User: What surface does this minibinder cover on its target, a bacterial BrnT family toxin?

Target: MFISRLEWDEDRVQHIARHGIEPDEVWEVCEDPRHLARREGRNRYRLYGQTTEGRYVFVVLEQFKGTVYKLITARDMTTGEKHHFRRLRT

Starting binder: NEDDEGLSPKEREKKRRKKIGRKYLRMIYRTLLANAATLKALAPKERRKMIRELKEILKKLAAEVKKYDPNFSATVSFDDGGRFSRIYERKRDQ

Predicted starting complex, target first:
Amino acid sequence: MFISRLEWDEDRVQHIARHGIEPDEVWEVCEDPRHLARREGRNRYRLYGQTTEGRYVFVVLEQFKGTVYKLITARDMTTGEKHHFRRLRT
Amino acid sequence: NEDDEGLSPKEREKKRRKKIGRKYLRMIYRTLLANAATLKALAPKERRKMIRELKEILKKLAAEVKKYDPNFSATVSFDDGGRFSRIYERKRDQ
Repeated sequence: MFISRLEWDEDRVQHIARHGIEPDEVWEVCEDPRHLARREGRNRYRLYGQTTEGRYVFVVLEQFKGTVYKLITARDMTTGEKHHFRRLRT
Repeated sequence: NEDDEGLSPKEREKKRRKKIGRKYLRMIYRTLLANAATLKALAPKERRKMIRELKEILKKLAAEVKKYDPNFSATVSFDDGGRFSRIYERKRDQ
């Protein structure tokens, strides 16, 4: 999935900080060429990917228009999600 | 790293430079967080002055990001209450 623009505000930054995640890590997942994307509802997407340092991160984005997305939340993958993600990437 | 396999020397250097740009991007993020509470607490005149000063600092950091990752940009804006928002943007490689 190509993401040309990611928008976020201070509230979203503070929200993901409660999970120990920084905005640059979210962007790294967005740019991960092996990320997995699943549509959830009309305009929401679940992204599974890794940061450049190898952290397994789950991201929820809301599509605003075309390739423009808004950050909703991010967290570390669960153990089950991580194992599923690794199998699909190989 | 496995991701570097099959990359040309030029592509490896581009990836390395993007990583350097990300360090400056993180500095922008840290600067915004460090000042967020103060901006919201200031009176409007003092808030506008502080925003101008921050934007000068952030402009210099953003230039470093652009230097190392020319197809990437990060834009910061502030609302009337001093809350920040950001846009990360990637042009496709040509």

Reply: It covers an exposed strand edge and the helices beside it, where the target's Trp8, Val13, Pro23 and Trp27 form a nonpolar patch bordered by acidic residues. The binder's second strand pairs with that edge, and its first helix lies alongside. All structures and binding effects here are computed predictions, with no measurement behind them. Each design modifies the parent, meaning the best binder so far.

User: Binder Ile87, on the pairing strand, rests against target Arg5 and Glu7. How does I87W change affinity?

Reply: It probably leaves it unchanged, so the parent stays. Tryptophan touches the same two residues, and its extra bulk seems to add nothing.

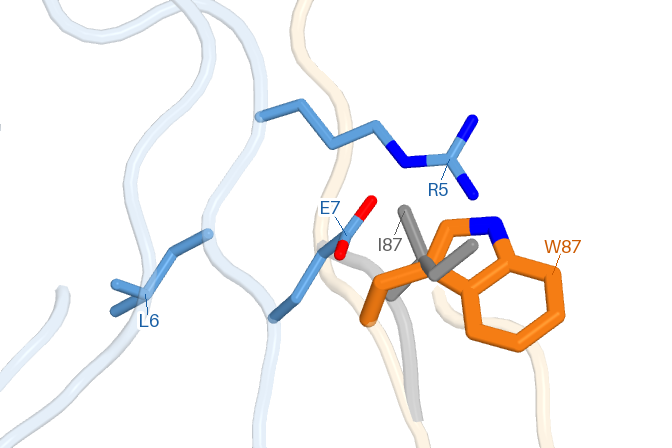
I87W beside target Arg5, Leu6 and Glu7, with the old side chain gray, the new one orange and target residues blue. These views use one predicted model apiece and draw its polar contacts as dashes; some don't hold up in repeat predictions, and the text doesn't count them.

User: In the binder's helix, Tyr29 touches target Val13, Glu22 and Pro23. Does Y29F bind less or more avidly than the parent?

Reply: More avidly, by prediction, and it becomes the parent. Phenylalanine keeps target Val13 and Pro23 and trades Glu22 for Trp8. Without its hydroxyl, the ring probably suits this nonpolar patch better.

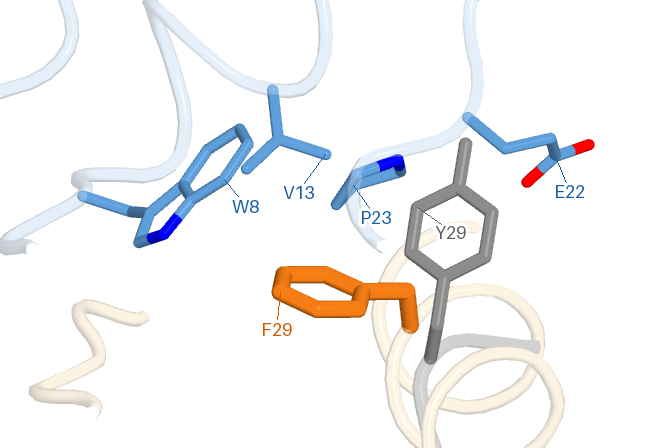
Y29F among target Trp8, Val13, Glu22 and Pro23.

User: Arg22, in the same helix, forms salt bridges with target Glu28 and Glu31. Is R22E a stronger binder or a weaker one?

Reply: Neither; it is predicted to bind equivalently and is not kept. Glutamate sits near the like charges of target Asp24 and Glu28, while binder Lys19 gains a hydrogen bond to target Thr52. The contacts do not clearly explain this tolerance.

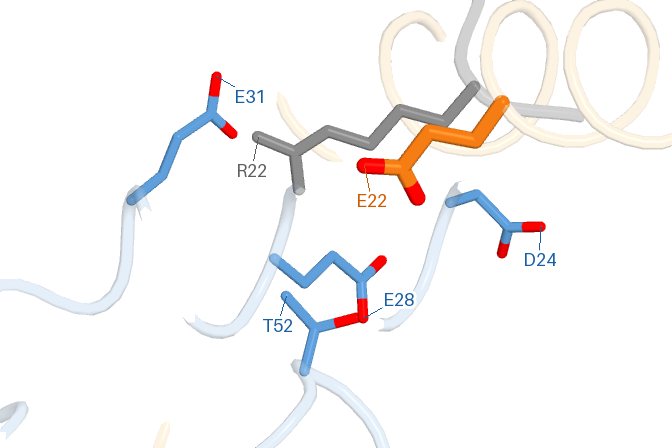
R22E with target Asp24, Glu28, Glu31 and Thr52.

User: Binder Arg90 pairs its backbone with target Ser4, lies against Trp27 and forms a salt bridge with Glu31. What does R90E do to affinity?

Reply: Probably nothing, and arginine stays. Glutamate only grazes target Ser4 and Arg5, but binder Lys18 picks up a salt bridge to Glu31, which may compensate.

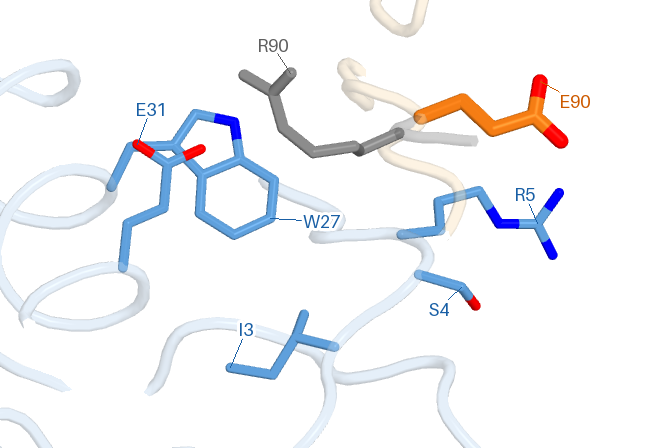
R90E with target Ser4, Arg5, Trp27 and Glu31.

User: Arg86, on the binder's strand, contacts target Trp8 and hydrogen-bonds to it backbone to backbone. Is binding less or more avid with R86V?

Reply: More avid, as modelled, so Val86 is carried forward. The contacts are unchanged and offer no explanation. An uncharged, nonpolar side chain may simply sit better beside the tryptophan.

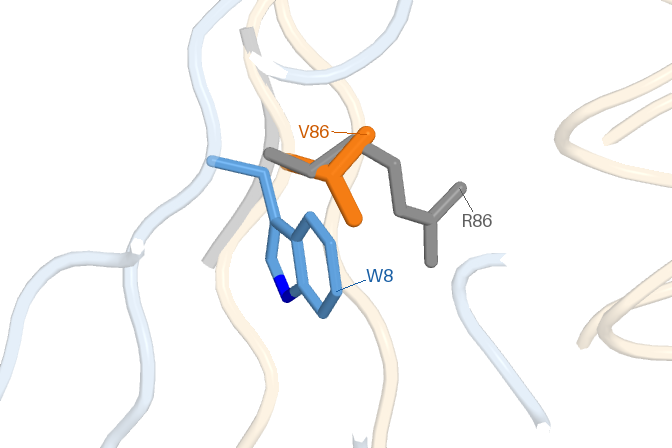
R86V beside target Trp8.

User: Binder Val86 now lies against target Trp8. Does V86D make a stronger binder or a weaker one?

Reply: A weaker one, the predictions say, so valine stays. Aspartate keeps both the backbone bond and the packing, but sheltering a carboxylate from water beside that ring is probably costly.

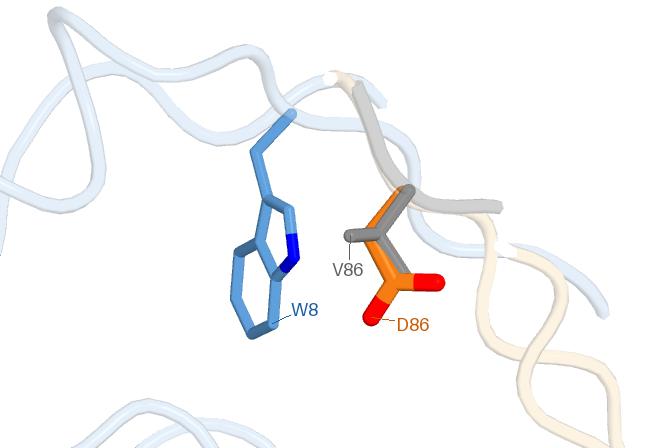
V86D beside target Trp8.

User: Phe84, on the same strand, touches target Glu10 and Val13, and its backbone bonds to Glu10. How does F84N affect affinity?

Reply: It probably lowers it, and the parent stands. Asparagine keeps the backbone bonds and adds a hydrogen bond to Glu10, but the ring's packing is gone. Binder Phe29 and Leu33 also lose touch with target Trp8 and Val13, respectively, suggesting that the ring supports a shared nonpolar cluster.

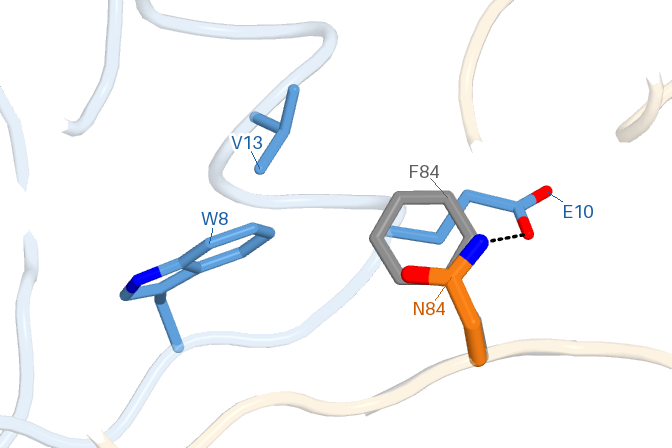
F84N with target Trp8, Glu10 and Val13.

User: Arg92, in the loop after the binder's strand, leans on target Phe2. Does R92K bind less or more avidly?

Reply: Equally avidly, by prediction, so it is set aside. Lysine offers a similar long, positive side chain and makes the same contact.

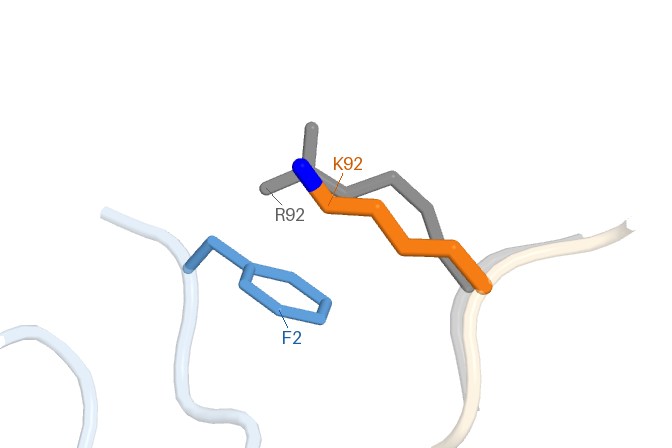
R92K beside target Phe2.

User: Arg26, in the binder's helix, lies against target Glu22 and Asp24, with a salt bridge to the latter. Is R26Y stronger or weaker?

Reply: It is expected to be weaker, so arginine remains. Tyrosine touches both residues but cannot form the salt bridge, and binder Arg30 loses its own to Glu22. Positive charge probably matters at this acidic spot.

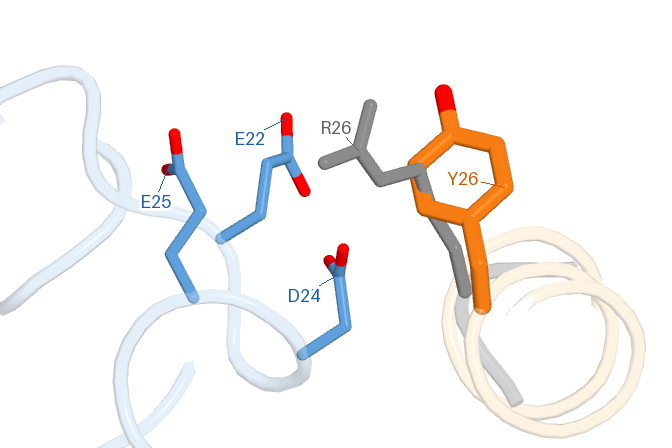
R26Y with target Glu22, Asp24 and Glu25.

User: Binder Tyr88 pairs its backbone with target Leu6 and nestles against Leu6, Trp8 and Trp27. How does Y88T change affinity?

Reply: It probably raises it, and this design becomes the parent. Threonine keeps the strand pairing and the Trp27 contact, while adding hydrogen bonds to the Leu6 backbone and both tryptophans. Its short side chain seems to place a hydroxyl where those polar groups can use it. Binder Lys18 also gains a salt bridge to target Glu31.

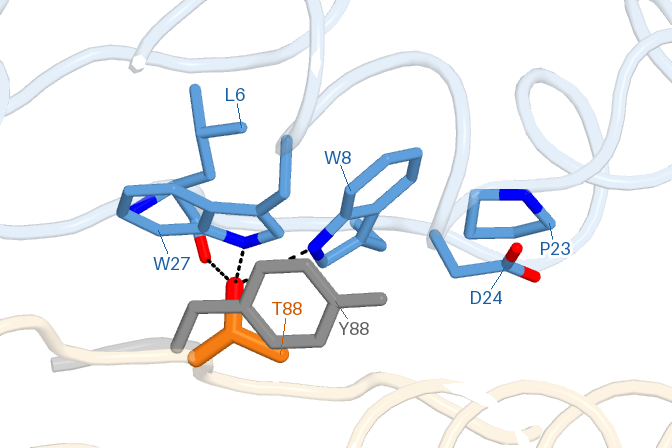
Y88T among target Leu6, Trp8 and Trp27.

User: Next door, binder Ile87 touches target Arg5. Is I87V a less or more avid binder?

Reply: Equally avid in the predictions, so isoleucine stays. Valine still reaches Arg5, which suggests that the extra carbon is dispensable.

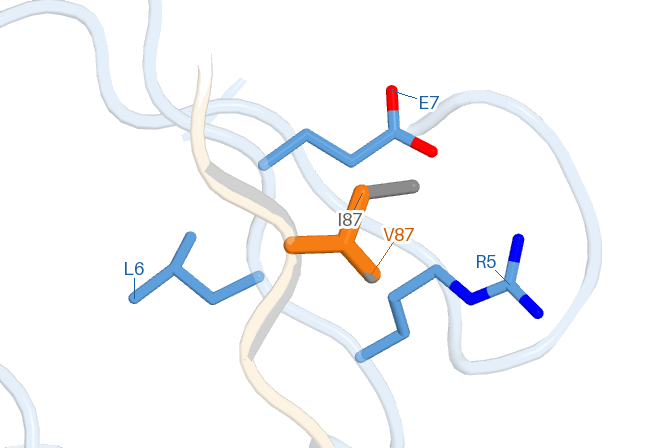
I87V with target Arg5, Leu6 and Glu7.

User: Binder Arg92 still rests on target Phe2. In this parent, is R92K stronger or weaker?

Reply: Neither; computed binding is again equivalent, and the parent is retained. Lysine preserves the Phe2 contact, as before.

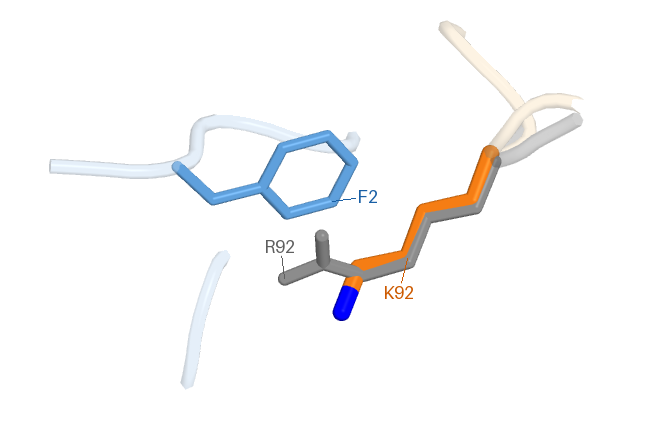
R92K next to target Phe2.

User: Binder Phe84 sits against target Glu10 and Val13. What does F84Y do to affinity?

Reply: It probably leaves it unchanged, so phenylalanine stays. Tyrosine preserves the packing and backbone bonds, and binder Leu33 gains contact with target Ala17. Taken with F84N, this points to the ring as the useful feature.

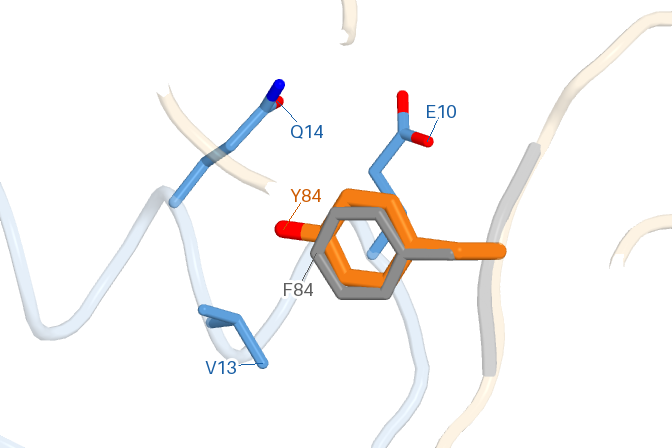
F84Y with target Glu10, Val13 and Gln14.

User: Leu25, in the binder's helix, meets target Asp24. Does L25V bind less or more avidly?

Reply: Equally avidly, as modelled, and the replacement is dropped. Valine still meets Asp24, so the shorter side chain appears sufficient.

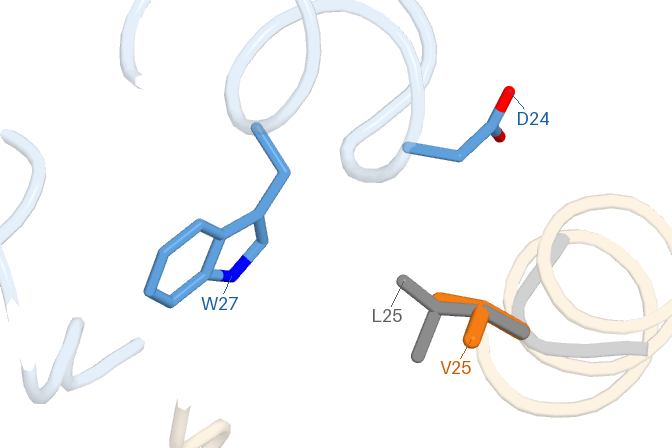
L25V near target Asp24 and Trp27.

User: R92D reverses the charge of the binder loop residue lying on target Phe2. Is that design stronger or weaker?

Reply: Neither, by prediction, so Arg92 stays. Aspartate hardly reaches Phe2, while binder Arg90 gains packing against target Ser4. The loop contact probably contributes little.

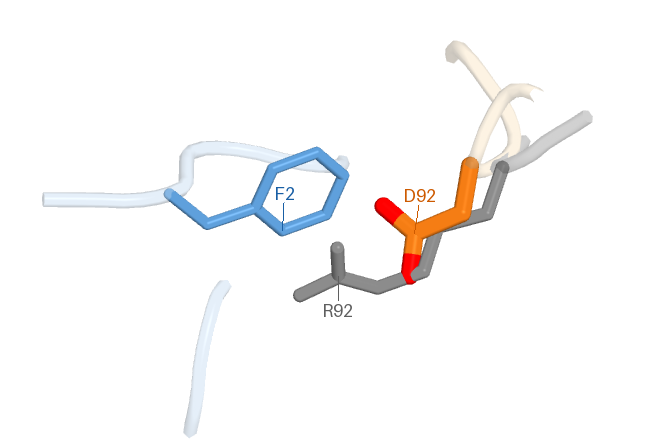
R92D near target Phe2.

User: Binder Val86 has its backbone bond and packing with target Trp8. How does V86M change affinity?

Reply: Probably not at all, and valine is retained. Methionine makes the same contacts. Since it matches valine while arginine and aspartate trail, nonpolar character seems more important here than shape.

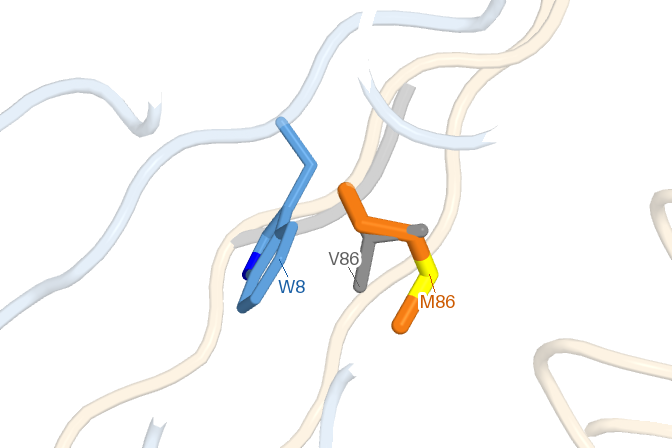
V86M beside target Trp8.

User: Arg30, in the binder's helix, forms a salt bridge with target Glu22. Is binding less or more avid with R30Y?

Reply: It is predicted to be equally avid, so the parent stands. Tyrosine lies against Glu22 and hydrogen-bonds to it, which may make up for the salt bridge.

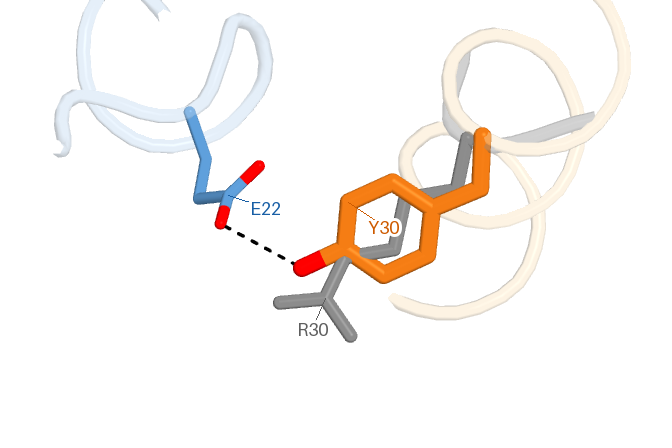
R30Y beside target Glu22.

User: Which design is best overall?

Reply: Y29F/R86V/Y88T, which is predicted to bind far better than the starting binder, with a confidently modelled interface.

Its sequence: NEDDEGLSPKEREKKRRKKIGRKYLRMIFRTLLANAATLKALAPKERRKMIRELKEILKKLAAEVKKYDPNFSATVSFDDGGRFSVITERKRDQ

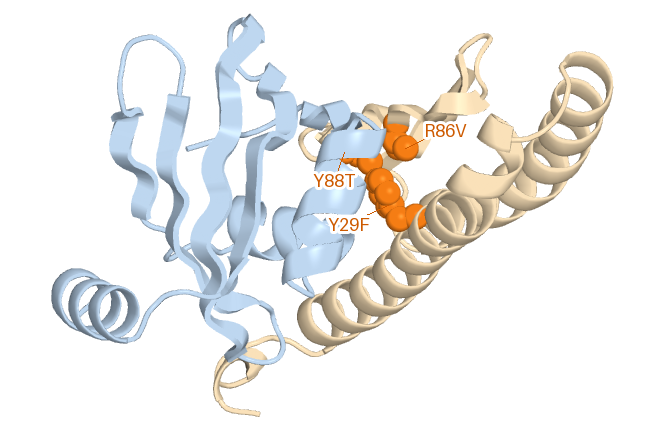
The whole complex, with the target pale blue, the binder pale orange and the Y29F/R86V/Y88T side chains as orange spheres.

User: What does this target want from a binder?

Reply: The predictions favor a strand whose backbone pairs with target Ser4, Leu6, Trp8 and Glu10. Along it, they favor an aromatic ring at binder position 84, a nonpolar side chain such as valine or methionine at 86, and threonine at 88 to hydrogen-bond with the target's two tryptophans. In the binder's helix, they favor phenylalanine at 29 against the nonpolar patch and arginine at 26 facing target Asp24.

Binder positions 22, 25, 30, 87, 90 and 92 tolerate the replacements tried, including several charge reversals, so a modelled salt bridge need not be an important one. The changes to avoid, going by predicted affinity, are a small polar residue at 84, a charge at 86 and tyrosine in place of the positive side chain at 26.